User: I want to learn what makes a nanobody better against one target, a DUF370 domain-containing protein from Bacillota. Its sequence: MYIHLGNEISVSDKCVTGIFDLENTTIGKATKEFLERAEREKRVVNVSYEMPKSFIVCNERGREVVYISQISVATLRKRANTLF
The starting nanobody: QVQLQESGGGVVGPGGSLRLACAFSGRISSISAMAWFRQTPGEERDFVAAITLLLGRTSYGDFVEGRFTITRDNAKNTVNLQMNFLKPEDTADYYCAAELVLQPGDRYDYWGQGTQVTVSS

This is the structural model for those sequences.
Amino acid sequence: MYIHLGNEISVSDKCVTGIFDLENTTIGKATKEFLERAEREKRVVNVSYEMPKSFIVCNERGREVVYISQISVATLRKRANTLF
Amino acid sequence: QVQLQESGGGVVGPGGSLRLACAFSGRISSISAMAWFRQTPGEERDFVAAITLLLGRTSYGDFVEGRFTITRDNAKNTVNLQMNFLKPEDTADYYCAAELVLQPGDRYDYWGQGTQVTVSS
Repeated sequence: MYIHLGNEISVSDKCVTGIFDLENTTIGKATKEFLERAEREKRVVNVSYEMPKSFIVCNERGREVVYISQISVATLRKRANTLF
Repeated sequence: QVQLQESGGGVVGPGGSLRLACAFSGRISSISAMAWFRQTPGEERDFVAAITLLLGRTSYGDFVEGRFTITRDNAKNTVNLQMNFLKPEDTADYYCAAELVLQPGDRYDYWGQGTQVTVSS
């Protein structure tokens, strides 16, 4: 099954390792460092540059990829048929 | 494919200001960072400034000396280079470039056609 992240971009639910909130929390130090490392290593795919609400961590062929989506965590978790 | 279009170049006197813009389109989700380079004839391209598209982290070439500011406008899919206190040495062709996600090494795979900046002495 595929989870739609916006802008005609979808990921296999089998590759998803986590779905995380960006809109309702102050980003803690660990999350900021995670995103900074992912960006520096060119592992961030910006599905939309406007109003990011979530980031989705995927393992794609042994490589960790981080998707930035404007779709809320609640909506994405419902699409994944799982609760995170 | 990513497409890049520079604008804002022109002629200015020493101490003047210019604002360059780079519009990007196409497969823009594949872009990790945007950068400006400059080139004078017979020389290699010099790094001017870069900005990452998620966190907005910036870097500048040493010769910038705080005179230039790179910014992004996510709503318009543009990056801008505000250039202040321009010197004759800043005369060059300025190129916008895009760094792609998930590519090995530090490289820019897409380039604009350039915009000329001339600072008359």
Where do the two meet?

Advisor: Mostly through the nanobody's three CDR loops, numbered here straight along the chain. CDR2 (T52, L53, L54, L55) lies over target L35, V44 and I68, beside the acidic residues E36 and E39. CDR1's I28 and framework N74 reach target Y49, while CDR3 (E99, L102, Q103, G105) runs along target K42. All of this is computed: no laboratory measurement supports the structures or the binding outcomes. Each mutant is compared with the working design and replaces it only if predicted to be better.

User: Start in CDR3, with G105E. What does G105 do?

Advisor: Its backbone hydrogen-bonds to target K42. The substitution is predicted to be neutral, so the working design stays. E105 keeps that bond, and neighboring D106 gains a salt bridge with K42. The glutamate's own side chain adds no recorded contact, which may be why little changes.

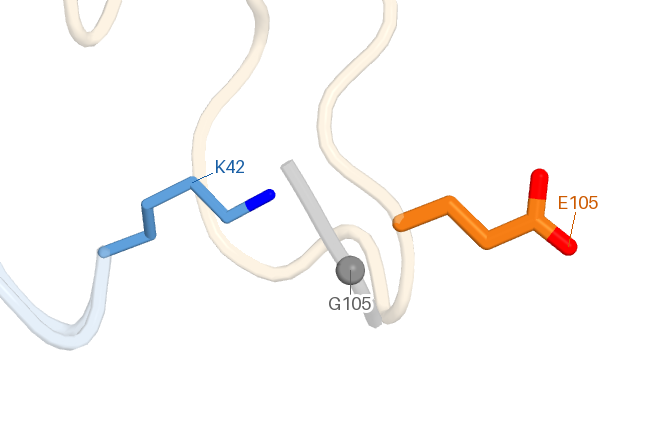
G105E beside target K42, with the old side chain gray, the new one orange and the target blue. Here and below, any dashes link polar atoms that lie close in one sampled model; a bond that most other predictions lack is treated as absent in the text.

User: Now CDR2, with T52I. T52 hydrogen-bonds to target E39 and rests against it. Does isoleucine serve there?

Advisor: T52I is predicted to be strongly deleterious and is dropped. The model gives no reliable placement for this mutant, so its new contacts can't be read. A likely reason is that isoleucine is nonpolar and can't replace threonine's hydrogen bond to an acidic residue.

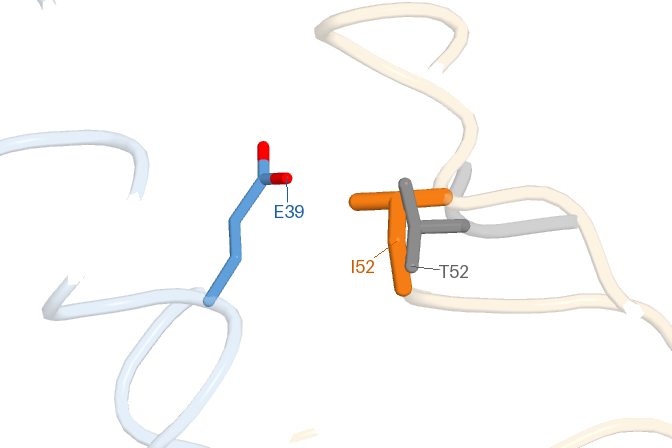
T52I beside target E39.

User: What about S29L in CDR1? S29 only grazes target I9, V45, N46 and Y49.

Advisor: This substitution is also predicted to be strongly deleterious, and the working design is unchanged. Again the pose is too uncertain to interpret. Leucine is much bulkier than serine, so crowding is a plausible cause, though not a demonstrated one.

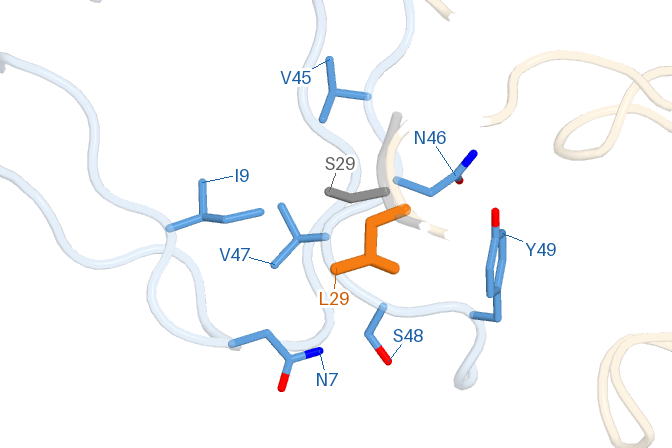
S29L among target residues N7, I9, V45, N46, V47, S48 and Y49.

User: Two positions along, I31Y. What does I31 touch?

Advisor: Very little: it skims target N46 and Y49. The I31Y mutant is predicted to be strongly deleterious, so I31 stays. No dependable pose emerges here either. Tyrosine's larger ring may not fit where isoleucine does.

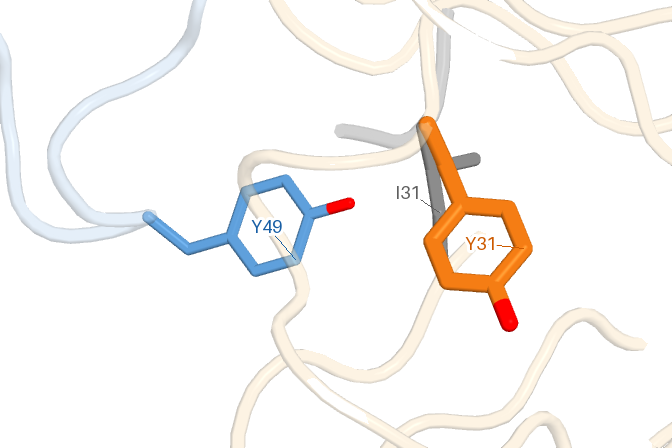
I31Y near target Y49.

User: And S32N, next door? S32 makes only slight contact with target E39 and K42.

Advisor: S32N is predicted to be beneficial, and N32 enters the working design. The asparagine side chain hydrogen-bonds to the backbone of E39 and rests against K42, while L102 gives up a backbone hydrogen bond to target R63. Asparagine's longer polar side chain probably makes the new contacts possible.

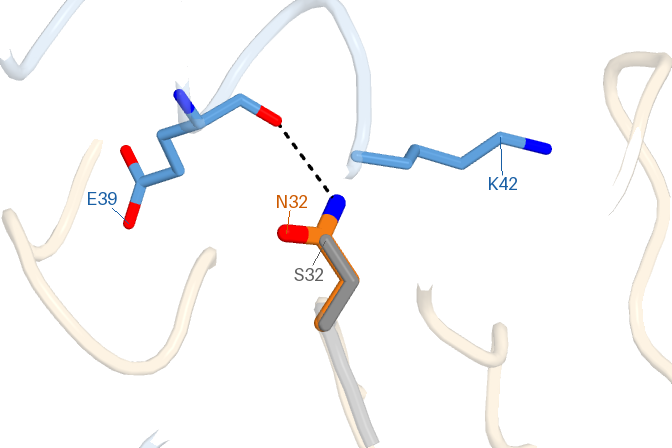
S32N between target E39 and K42.

User: Next is a double mutant, T52K/V101Q. T52 still bonds to E39, and V101 lightly touches target K42, V44 and V45.

Advisor: Together they are predicted to be strongly deleterious, and neither is kept. Q101 actually gains contacts, hydrogen-bonding to the backbones of R43 and V44. K52 still lies against E39 but loses threonine's hydrogen bond, and R57 loses a salt bridge with E39. Those losses may contribute, but the pair doesn't show which substitution does the harm.

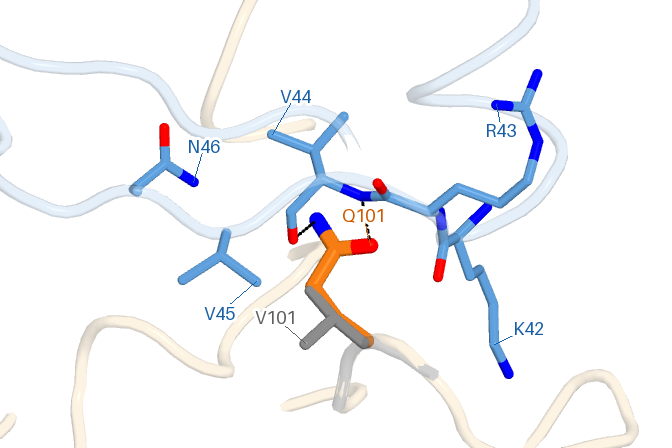
V101Q, one half of the pair, near target K42, R43, V44, V45 and N46.

User: Another pair: I31L/L55Y. What is there beforehand?

Advisor: I31 has a backbone hydrogen bond to Y49. L55 packs against target L35, E36 and E39, with a backbone hydrogen bond to E39. The pair is predicted to be deleterious, so both leave. Yet both backbone bonds survive, and Y55 reaches target K32 as well. R57 loses its salt bridge with E39, but the contacts as a whole don't explain the result, and the blame can't be divided.

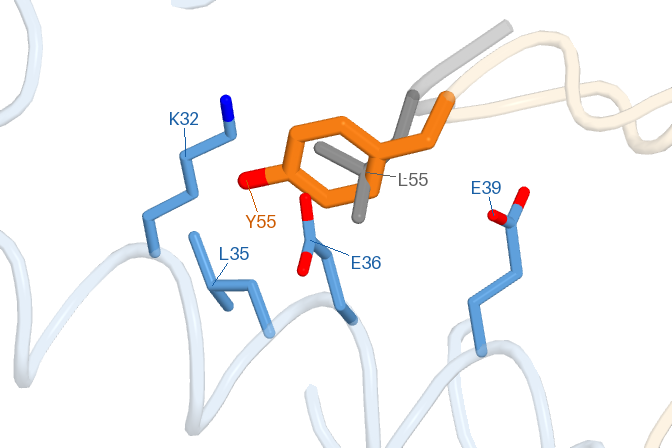
L55Y, one half of the pair, beside target K32, L35, E36 and E39.

User: Back to CDR3 for Q103R. Q103 holds K42 through its backbone. Does a positive side chain matter?

Advisor: Q103R is predicted to be neutral and isn't carried forward. R103 keeps the same backbone hydrogen bond. Since the recorded contact doesn't depend on the side chain, a small effect makes sense.

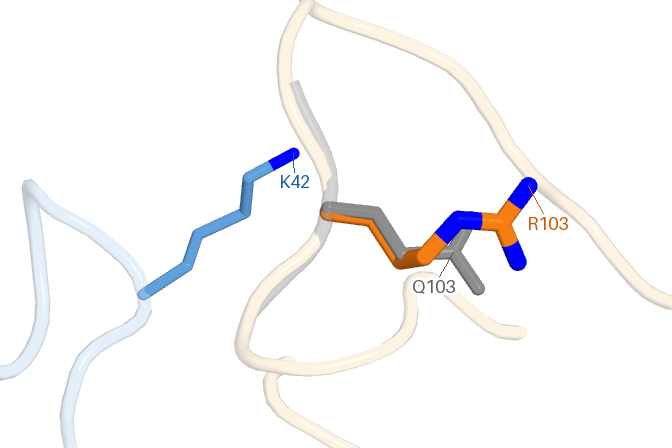
Q103R beside target K42.

User: How about L55D/G105R? L55 covers L35, E36 and E39, and G105 offers its backbone to K42.

Advisor: This mutant is predicted to be strongly deleterious, so the working design keeps L55 and G105. It has no trustworthy pose. Aspartate would bring negative charge toward E36 and E39, and arginine would bring positive charge toward K42. Either repulsion could hurt, and the test doesn't separate them.

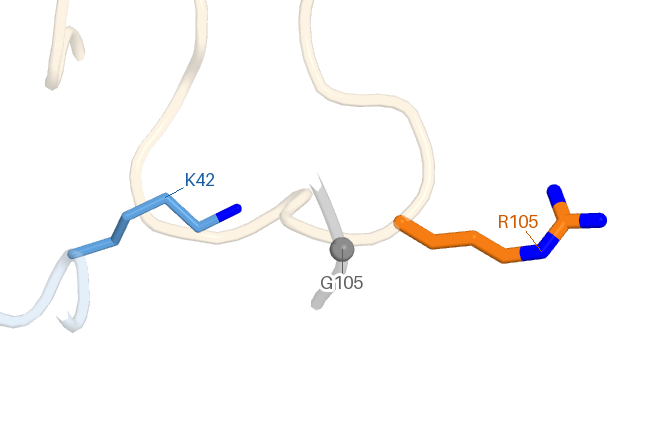
G105R, one half of the pair, laid onto the earlier design's pose beside target K42.

User: Then R57I in CDR2. R57 forms a salt bridge with E39 but also sits near target R40, a like charge.

Advisor: R57I is predicted to be neutral, and R57 remains for now. I57 merely grazes E39. Losing the attraction to E39 and the repulsion from R40 may roughly cancel.

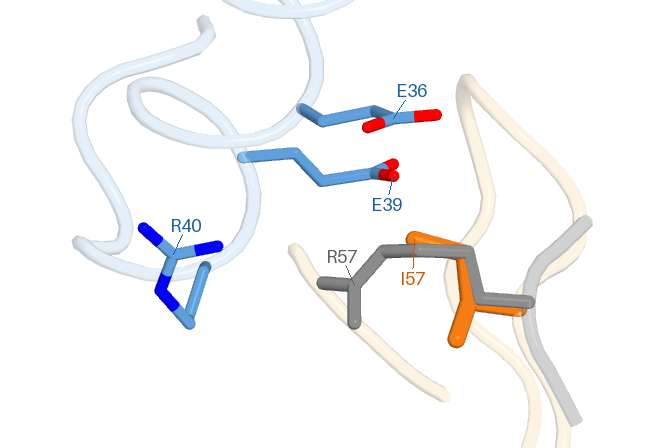
R57I near target E36, E39 and R40.

User: What of S29N/L102I? S29 is still only lightly in contact, while L102 pairs backbone to backbone with K42 and packs on target R43 and R63.

Advisor: The pair is predicted to be strongly deleterious and is rejected. On paper N29 gains a lot: it packs on I9, N46 and V47 and hydrogen-bonds to N46 and V47. I102 keeps the K42 pairing but no longer packs on R43. These contacts don't account for so large a drop, nor show which substitution causes it.

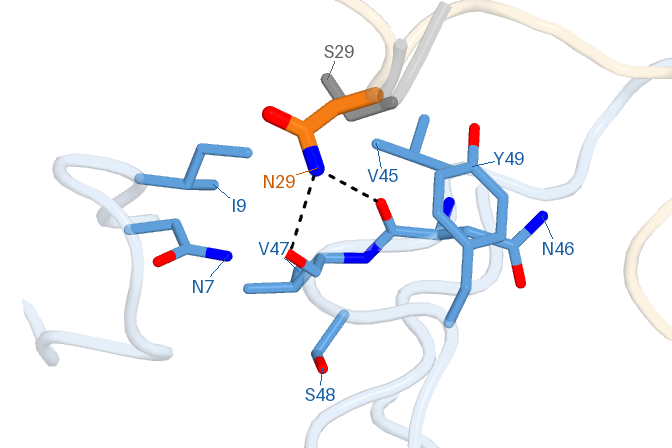
S29N, one half of the pair, among target residues N7, I9, V45, N46, V47, S48 and Y49.

User: L53 packs on Y49. What if it becomes methionine, L53M?

Advisor: L53M is predicted to be beneficial, so M53 joins N32 in the working design. M53 still packs on Y49. Nearby, L54 gains packing on L35 as L55 loses it. That is closer to a trade than a gain, so the contacts leave the improvement largely unexplained.

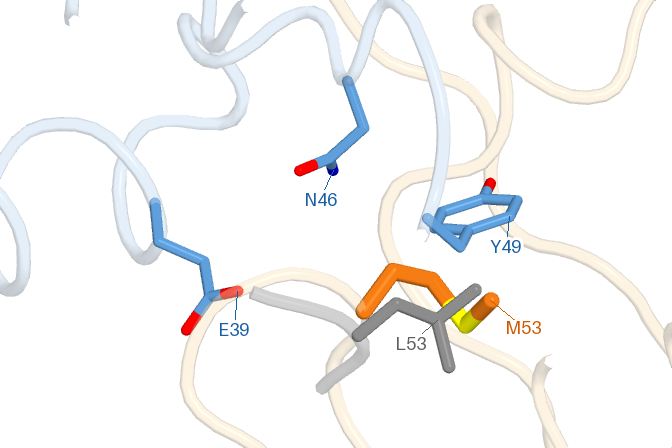
L53M near target E39, N46 and Y49.

User: Now M53I/R57I, with M53 on Y49 and R57 between E39 and R40.

Advisor: The pair is predicted to be beneficial, and both substitutions are carried forward. I53 packs on N46 as well as Y49 and adds a backbone hydrogen bond to E39. I57 only brushes E39, and L54 loses its packing on L35. R57I alone was neutral in an earlier background, which hints that I53 matters more, but M53I isn't tested by itself.

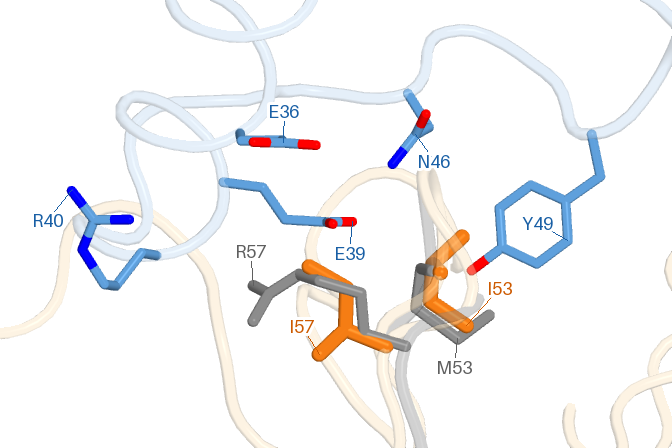
M53I and R57I near target E36, E39, R40, N46 and Y49.

User: I28K next? I28 packs on Y49 and hydrogen-bonds to it through its backbone.

Advisor: I28K is predicted to be deleterious, so I28 stays. K28 keeps the backbone bond but loses the packing. Swapping a greasy side chain for a charged one probably weakens the contact with Y49's ring.

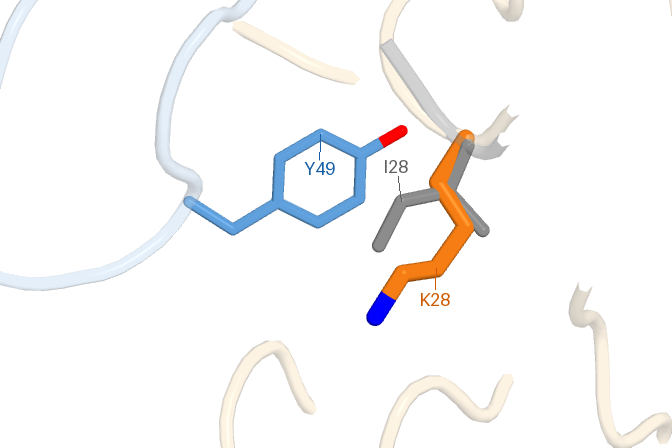
I28K beside target Y49.

User: And L54F? L54 packs on V44 and I68, with a backbone hydrogen bond to E39.

Advisor: L54F is predicted to be beneficial, and F54 is adopted. It keeps those contacts and adds packing on L35. Phenylalanine's larger nonpolar surface likely suits this greasy patch.

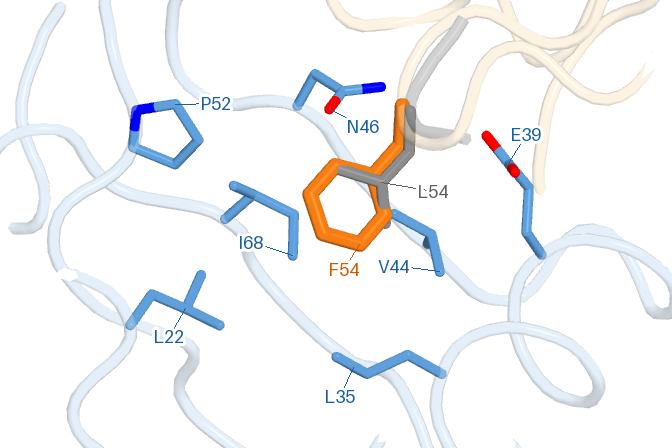
L54F among target L22, L35, E39, V44, N46, P52 and I68.

User: What happens with F54L/Q103R, which returns leucine to 54 and puts arginine at 103, where the backbone holds K42?

Advisor: This mutant is predicted to be strongly deleterious, so F54 and Q103 remain. L54 loses the L35 packing, while R103 keeps its bond to K42. Less nonpolar contact fits the direction of the change, but not clearly its size. Q103R was neutral alone in an earlier background, so the two may combine badly.

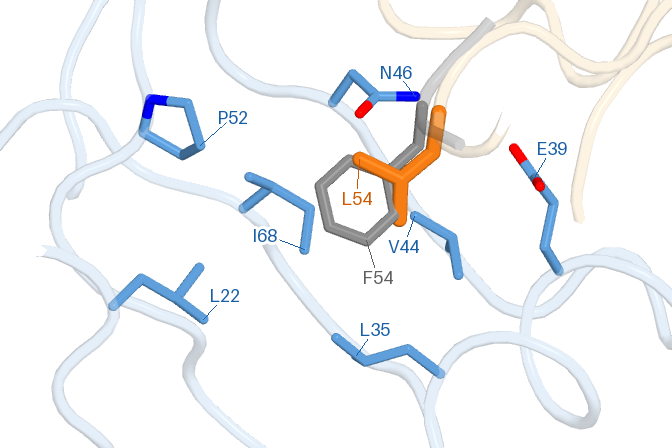
F54L, one half of the pair, among target L22, L35, E39, V44, N46, P52 and I68.

User: Finally for CDR3, L102P. L102 pairs with K42 through its backbone and packs on R63 and V65.

Advisor: L102P is predicted to be strongly deleterious and is discarded. P102 keeps no steady contact with the target, and N32 and Q103 lose their hydrogen bonds too. Proline restricts the backbone, which probably disrupts a loop that relies on backbone pairing.

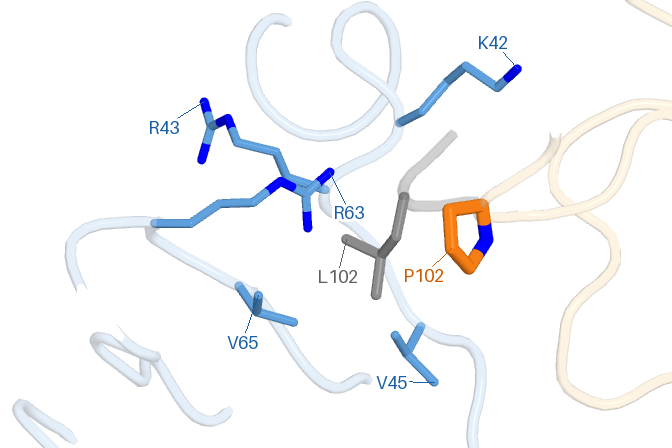
L102P near target K42, R43, V45, R63 and V65.

User: So which design is best overall?

Advisor: The one carrying S32N, L53I, L54F and R57I, predicted to be far better than the start: QVQLQESGGGVVGPGGSLRLACAFSGRISSINAMAWFRQTPGEERDFVAAITIFLGITSYGDFVEGRFTITRDNAKNTVNLQMNFLKPEDTADYYCAAELVLQPGDRYDYWGQGTQVTVSS

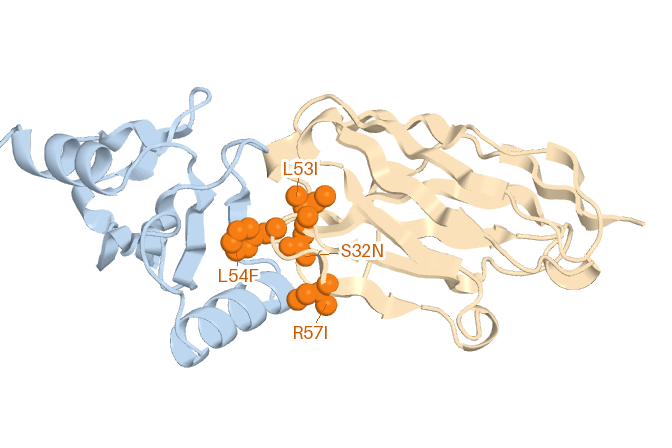
The whole final complex, target pale blue and nanobody pale orange, with the changed side chains as orange spheres.

User: What does this target want from a binder?

Advisor: The predictions favor a nonpolar CDR2 over L35, V44 and I68, with a large aromatic at 54. Position 53 suits a nonpolar side chain against Y49; isoleucine is in the best design, though it arrived with R57I. Leucine at 55 is the safer choice, since aspartate and tyrosine both appear in losing pairs.

Near E39, keep threonine at 52 for its hydrogen bond, and asparagine at 32, which also reaches K42. Arginine at 57 seems dispensable. Against Y49, keep 28 nonpolar. Avoid leucine at 29 and tyrosine at 31, even though the original residues there touch little.

Along K42, CDR3 works largely through its backbone. Keep leucine at 102 and avoid proline there. Positions 103 and 105 tolerate some side-chain changes, but arginine at either also appears in a losing pair, so that freedom has limits. More contacts alone don't guarantee a better prediction.